# Mutating a minibinder against a Sphingobium EthD domain

The target is an EthD domain-containing protein from Sphingobium sp. SA916. Its binding site combines helices, strands and loops, with charged side chains alongside hydrophobic ones.

Target sequence: MYVSLAFLKRNPNLTQQEFMDYWINVHAPMCRRILQPFGCRRYTATFPVASSAQATEGLGLDAVVQLAFDTKEQMEEALASPDFGVEERRKSSAHVFDLTAMRDMVGREHDALL

Starting minibinder, 80 residues: QSELKEEVLDMIRQALRFLKLRERSTEKKEDPDEELLEEIRELEKKAEKYEEFVEETDDEEALREVMEEVLKIKNEYFAQ

The predicted pose of the binder on its target:
């Protein structure tokens, strides 16, 4: 499975809770609609549990978002969709994220339990 | 320092590849959004200028400034 990981940082104007609520209820539904026609197998966010500041301090992240596709070509077609470039989606990204701080990684997933 | 330069160049080239893919996808639509196409092409020109600049600079502060601008483009137009 071909996987994209986005290492998210929230817009500094948002609390962690505001970031989570906006991403889940506003941002993700918008992106999900764009991704589904391209055969996206997973679109998930992992939010750190607040055990203490130490875990999040070491990574400095507010979430990790995963996209999964069967092929590299499907992923590239999805990410190249003009729909991600529309103003409403771009404004949503500028509202929820720190646009200068986020990195990503593309890889192959191995499931050691299967 | 050369590791930072290579990282920034790779990031610029990845951004250019996706911008070109999006340009093609947008052009192929039955009624292409001309405003979006113009925006994509402006971003491509900007990224190409960054690539030229980065190839010729060893200034770490300048490289980090370019990296920040390229990340902003990538995350604004492509992040989920």
């Amino acid at each position: 499975m071909y996987v994209s990981l986005a290492f998210l940082k929230r817009n500094p104007n948002l609390t962690q809770q505001e970031f989570m609520d906006y991403w889940i209820n506003v941002h993700a539904p918008m992106c999900r609609r764009i991704l589904q026609p391209f055969g996206c197998r997973r679109y998930t966010a992992t939010f750190p549990v607040a055990s203490s500041a130490q875990a999040t301090e070491g990574l400095g992240l507010d979430a990790v978002v995963q996209l999964a596709f069967d092929t590299k070509e499907q992923m590239e077609e999805a990410l190249a969709s003009p729909d991600f470039g529309v103003e409403e989606r771009r404004k949503s990204s500028a509202h929820v994220f720190d646009l200068t701080a986020m990195r990503d990684m593309v890889g192959r997933e191995h499931d050691a339990l299967l | 320092q050369s590791e930072l330069k290579e990282e920034v160049l790779d990031m610029i080239r990845q951004a250019l590849r996706f911008l070109k893919l999006r340009e093609r996808s947008t052009e192929k639509k039955e009624d292409p959004d001309e405003e979006l196409l113009e925006e994509i092409r402006e971003l491509e020109k900007k990224a190409e200028k960054y690539e030229e600049f980065v190839e010729e600079t060893d200034d770490e502060e300048a490289l980090r400034e370019v990296m920040e601008e390229v990340l902003k483009i990538k995350n604004e137009y492509f992040a989920q």

The binder's first helix lay along target residues Glu76 to Phe84, its second reached Gly85 and Arg90, and its third ran past Leu99 to Asp104. Its tail ended near target Trp23, His27 and Tyr43.

All structures and outcomes here were computed, and no binding was measured. Each mutant was built on the current lead, initially the starting design, and compared with it.

## R17V/L71F

R17V/L71F was predicted to reduce target engagement sharply. In the lead, binder Arg17 on the first helix formed a salt bridge with target Glu76, while Leu71 on the third rested against target Thr100 and Arg103. The mutant could not be placed reliably on the target. Lost charge pairing, added bulk or both may have been responsible, and the pair was dropped.

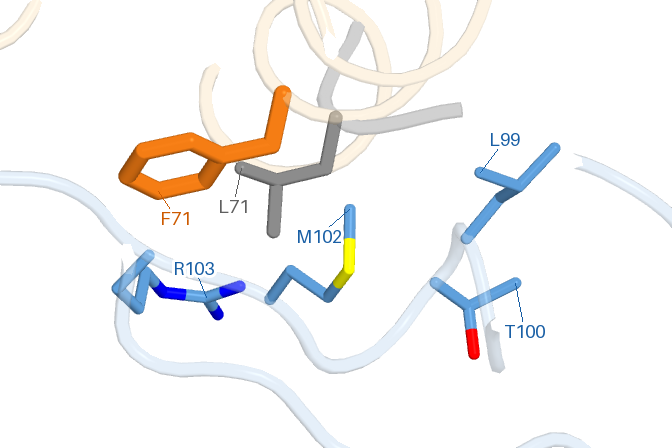
L71F near target Leu99, Thr100, Met102 and Arg103, with the old side chain gray, the new one orange and target residues blue, as in all close-ups. These views use one predicted model apiece and draw its polar contacts as dashes; the text counts only contacts that most of the models share.

## L21F/E39D

The predicted effect of L21F/E39D was weaker binding. On the first helix, binder Leu21 had only grazed target Glu76 and Ala80, and phenylalanine packed against both. On the second, however, Asp39 lost the salt bridge that Glu39 had made with target Arg90. Aspartate has the same charge but is one carbon shorter, so reach may have mattered. Neither mutation was kept.

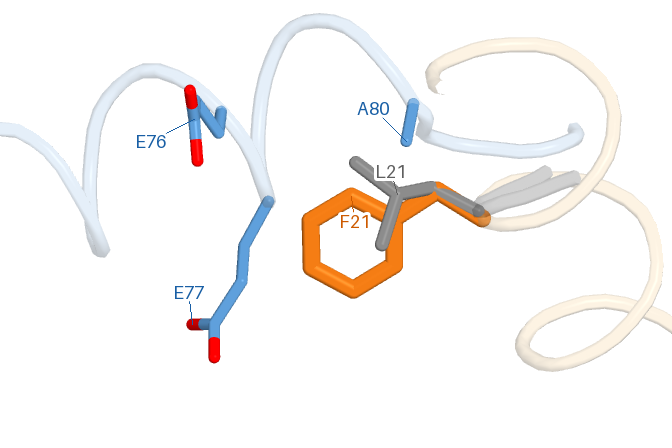
L21F beside target Glu76, Glu77 and Ala80.

## L21A/E68G

For L21A/E68G, the computed call was worse. Binder Ala21 kept only a faint contact with target Ala80, and Gly68 on the third helix scarcely reached target Thr100, where Glu68 had packed. Both mutations removed contact surface, and glycine also tends to destabilize helices. Either could account for the decline, and the lead stood.

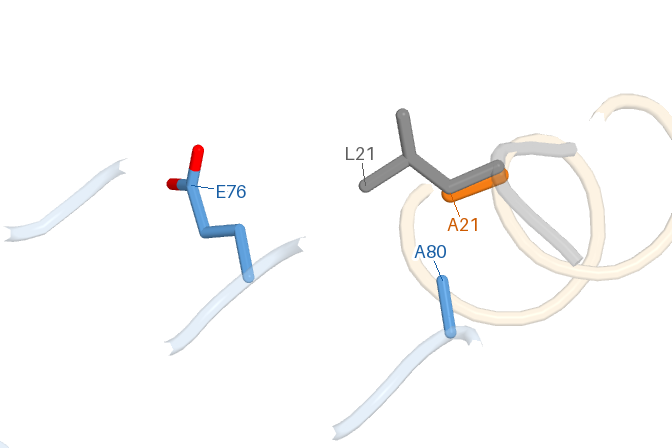
L21A with target Glu76 and Ala80.

## M11L/L71F

Modelled engagement fell with M11L/L71F. Binder Met11 on the first helix had brushed target Arg103, whereas leucine made no lasting contact. Phe71 packed on Arg103 but gave up Thr100. The binder's Glu7 also lost its salt bridge to Arg103, and its Gln80 lost contacts with target Trp23 and Phe84. The pair was dropped, although its interpretable pose suggested that L71F alone did not explain the larger decline of R17V/L71F.

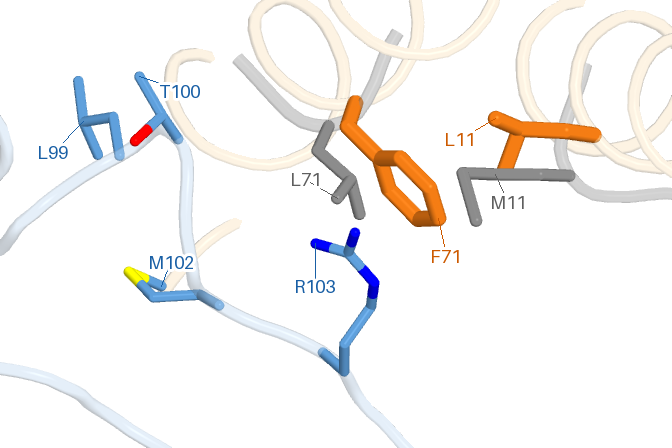
M11L/L71F near target Leu99, Thr100, Met102 and Arg103.

## E76V

E76V was expected to weaken binding. The binder's own Glu76, on the third helix, had packed against target Arg90 and formed a salt bridge with it. Valine preserved the packing and a backbone hydrogen bond to target Arg89, and added contact with Leu99, but could not pair charges. That loss, or valine's poor fit to helices, may have outweighed the gain. Glutamate stayed.

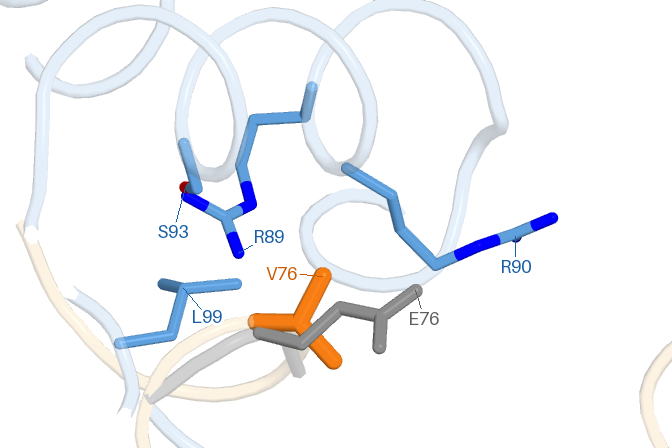
E76V among target Arg89, Arg90, Ser93 and Leu99.

## N75M

The computed call on N75M was far worse. Binder Asn75, on the third helix, had packed against target Leu99 and Met102 and hydrogen-bonded to their backbone. With methionine, no trustworthy pose emerged. Its longer side chain lacks an amide, so it probably could not satisfy those backbone groups. This single mutation marked Asn75 as a likely anchor and was discarded.

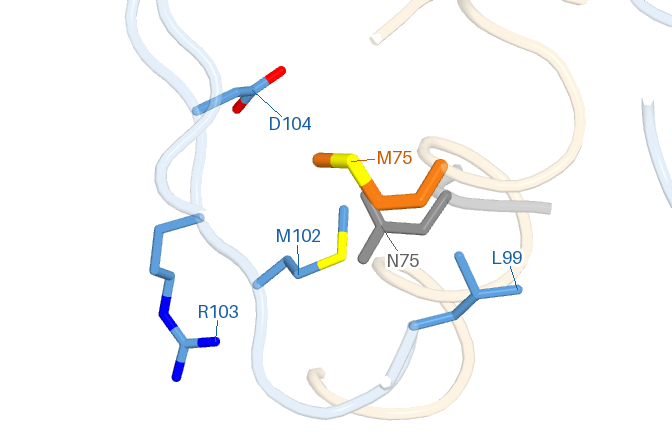
N75M beside target Leu99, Met102, Arg103 and Asp104.

## N75L/E76R

Predicted engagement dropped steeply with N75L/E76R, and the binder's placement was again uncertain. Leucine is close to asparagine in size but cannot make its side-chain hydrogen bonds to target Leu99 and Met102. Arginine reversed the charge that had paired with target Arg90. The result fitted a need for Asn75, though the charge reversal could also have contributed. Neither was retained.

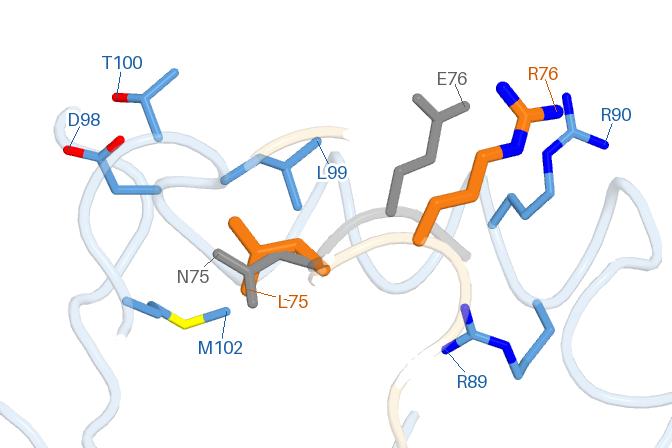
N75L/E76R laid onto the earlier design's pose, with target Arg89, Arg90, Asp98, Leu99, Thr100 and Met102.

## E68R/Y77R

The predicted effect of E68R/Y77R was stronger binding. On the third helix, binder Arg68 packed against target Thr100 as glutamate had, and Arg77 took over tyrosine's packing on target Arg90. Binder Glu76 gained contact with target Leu99 but lost its salt bridge to Arg90.

Arginines can stack despite their like charges, but these contacts did not clearly explain the gain, and neither mutation could be credited alone. Both were carried forward in the new lead.

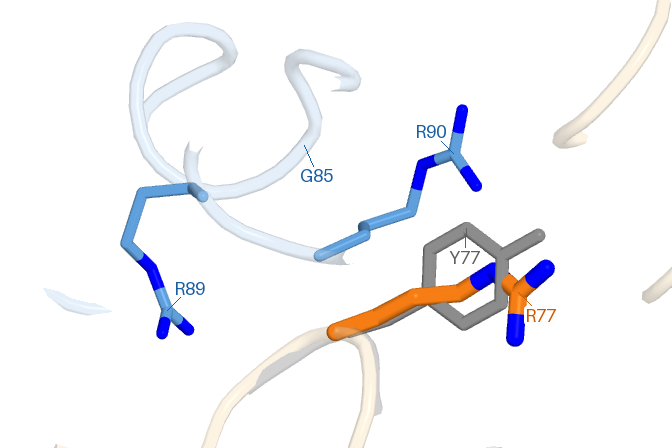
Y77R with target Gly85, Arg89 and Arg90.

## R68A/F78D

R68A/F78D came out worse in the prediction. Binder Ala68 still touched target Thr100. Near the end of the third helix, Phe78 had packed on target Leu79; aspartate lost this contact and, despite a new backbone hydrogen bond to Arg89, put a negative charge near target Asp104. The first helix also shed contacts with target Glu76, Leu79 and Pro82. Trading hydrophobic packing for repulsion was a plausible cause, and the pair was dropped.

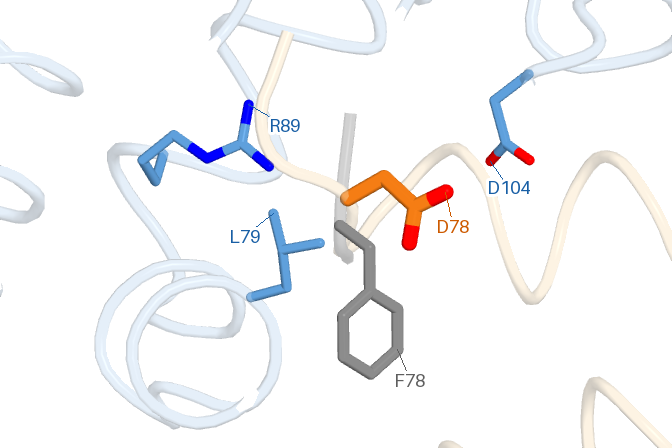
F78D among target Leu79, Arg89 and Asp104.

## R22M/R68V

Modelled engagement with R22M/R68V was comparable to that of the current lead. Binder Arg22, on the first helix, had hydrogen-bonded to the backbone of target Leu79 and Ser81 and packed along the neighboring residues. Methionine lost those bonds but packed on target Ala80, Phe84 and Gly85, while Val68 maintained contact with Thr100. Both positions seemed tolerant, unless opposing effects cancelled. The lead was unchanged.

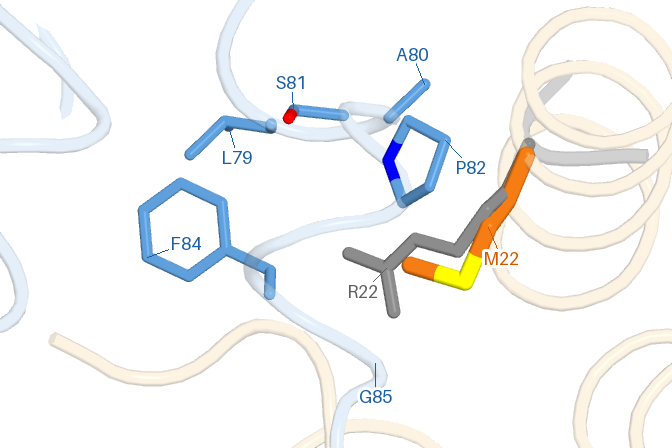
R22M beside target Leu79, Ala80, Ser81, Pro82, Phe84 and Gly85.

## K29F/E39Y

K29F/E39Y was expected to make binding weaker. In a binder loop, Phe29 packed on target Pro82, which lysine had only skimmed. Tyr39 lay against target Arg90 but lacked glutamate's salt bridge, and binder Arg17 and Arg22 lost contacts too. As with L21F/E39D, extra aromatic packing apparently failed to make up for the missing charge pair, though neither mutant isolated position 39. Both mutations were set aside.

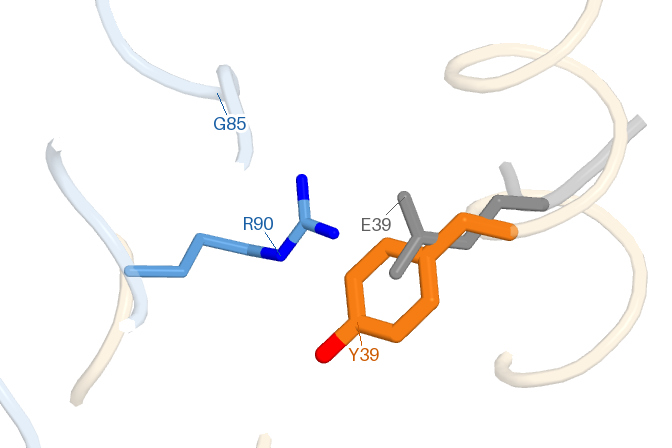
E39Y with target Gly85 and Arg90.

## Q80T

For Q80T, the computed call was no real difference. The binder's last residue hydrogen-bonded through its backbone to target Trp23, His27 and Tyr43, and packed on Tyr43 and Leu67. Threonine kept all of this and added contact with target Phe84. Reliance on main-chain atoms probably explained the tolerance, and Gln80 remained.

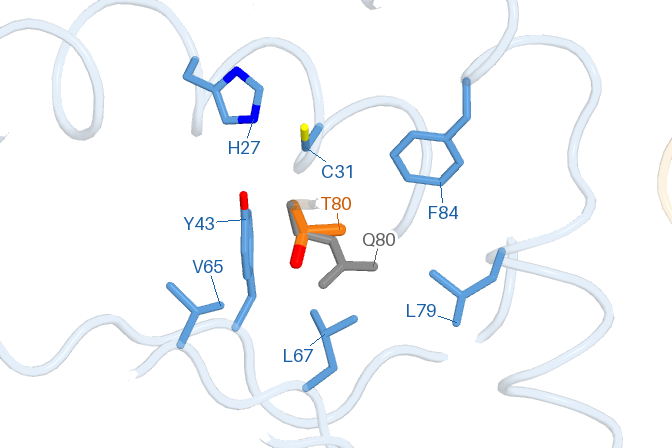
Q80T among target His27, Cys31, Tyr43, Val65, Leu67, Leu79 and Phe84.

## S2E/F18L

Predicted engagement was about the same with S2E/F18L. Binder position 2, early in the first helix, had no persistent target contact as serine or glutamate. Further along, Leu18 lost the packing that Phe18 had made on target Glu76 and Leu79. That packing may therefore have contributed little, a reminder that a visible contact need not be an important one. Neither mutation was adopted.

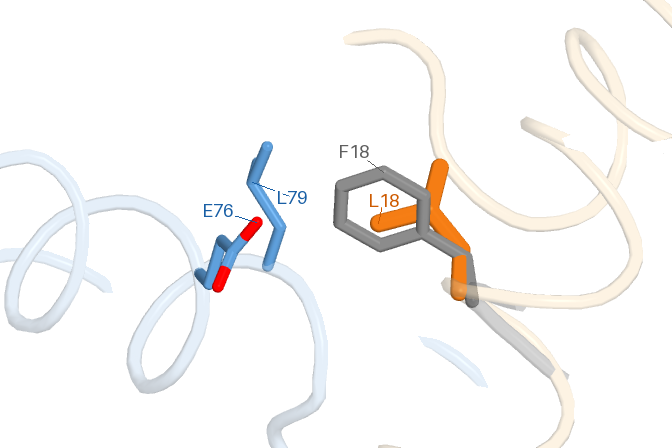
F18L near target Glu76 and Leu79.

## R77K

The predicted effect of R77K was weaker binding. Like arginine, binder Lys77 packed on target Arg90 and placed a positive charge close to it. Elsewhere, binder Arg22 lost packing on target Ser81, and Lys72 on target Leu99. Positive charge alone evidently did not suffice. Arginine's flat guanidinium group may stack on Arg90 better than lysine's compact ammonium group can, and Arg77 stayed.

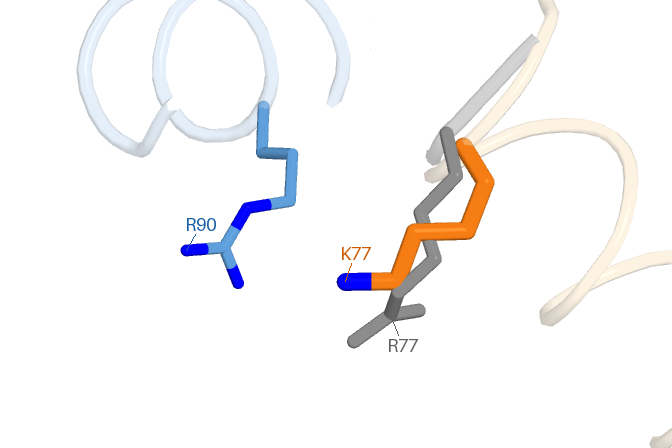
R77K beside target Arg90.

## R22Q

The computed call on R22Q was better. Binder Gln22 kept the hydrogen bond to the backbone of target Ser81 and the packing on Ala80, while giving up arginine's other contacts. Elsewhere, binder Arg77 gained a backbone hydrogen bond to target Arg89, and binder Gln80 gained packing on target Leu79.

A shorter, neutral side chain that still donates a hydrogen bond, as methionine could not, may have let the binder settle more comfortably. R22Q was carried forward in the new lead.

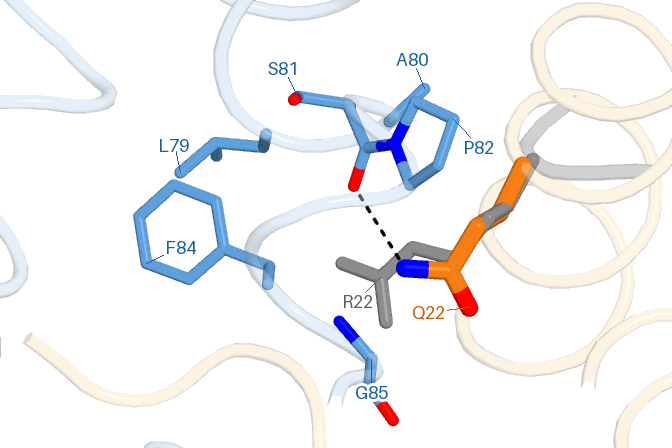
R22Q with target Leu79, Ala80, Ser81, Pro82, Phe84 and Gly85.

## S25K/R77F

Modelled engagement declined with S25K/R77F. On the first helix, binder Lys25 kept serine's contact with target Pro82, reached Ala80 and formed a salt bridge with target Glu77. Phe77 packed on target Gly85 and Arg90 without charge repulsion, while binder Glu76 regained its salt bridge to Arg90 but lost contact with Leu99. These mostly favorable-looking changes did not explain the outcome, and the lead stood.

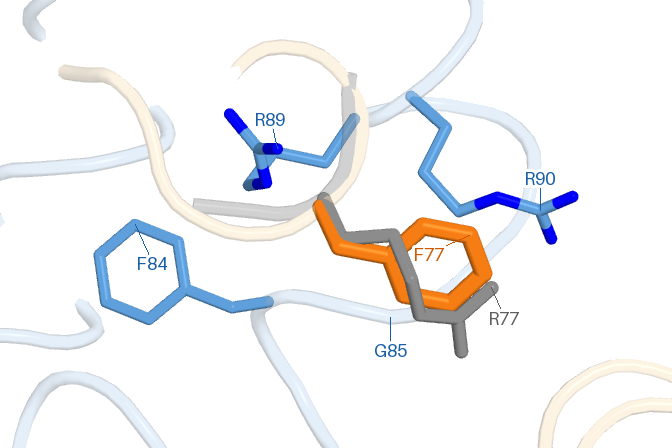
R77F among target Phe84, Gly85, Arg89 and Arg90.

## What this target wants from a binder

The best design carried R22Q/E68R/Y77R. It was predicted to be far better than the start, with a confidently modelled interface.

Final sequence: QSELKEEVLDMIRQALRFLKLQERSTEKKEDPDEELLEEIRELEKKAEKYEEFVEETDDEEALREVMREVLKIKNERFAQ

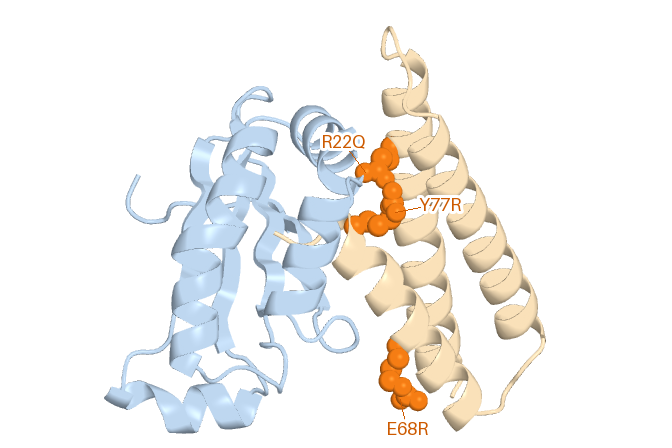
The final complex, with the target pale blue, the binder pale orange and side chains that differ from the start as orange spheres.

The predictions most clearly favored the binder's third helix keeping Asn75, a small amide that hydrogen-bonded to the backbone of target Leu99 and Met102. Around target Arg90, they preferred binder Glu76 to valine and Arg77 to lysine, although Glu76 made no salt bridge in the final model. On the first helix, they favored neutral, polar Gln22 beside the backbone of target Ser81.

Paired mutations gave less direct support for a long acidic side chain at binder position 39, leucine at 71 and a hydrophobic ring at 78. Positions 2, 18 and 80 appeared tolerant, and position 68 touched target Thr100 with several different side chains.

The predictions argued against hydrophobic replacements for binder Asn75 and, more tentatively, against glycine at 68, losing the Glu39 salt bridge or placing an acid near target Asp104. Additional contacts alone did not reliably improve predicted binding.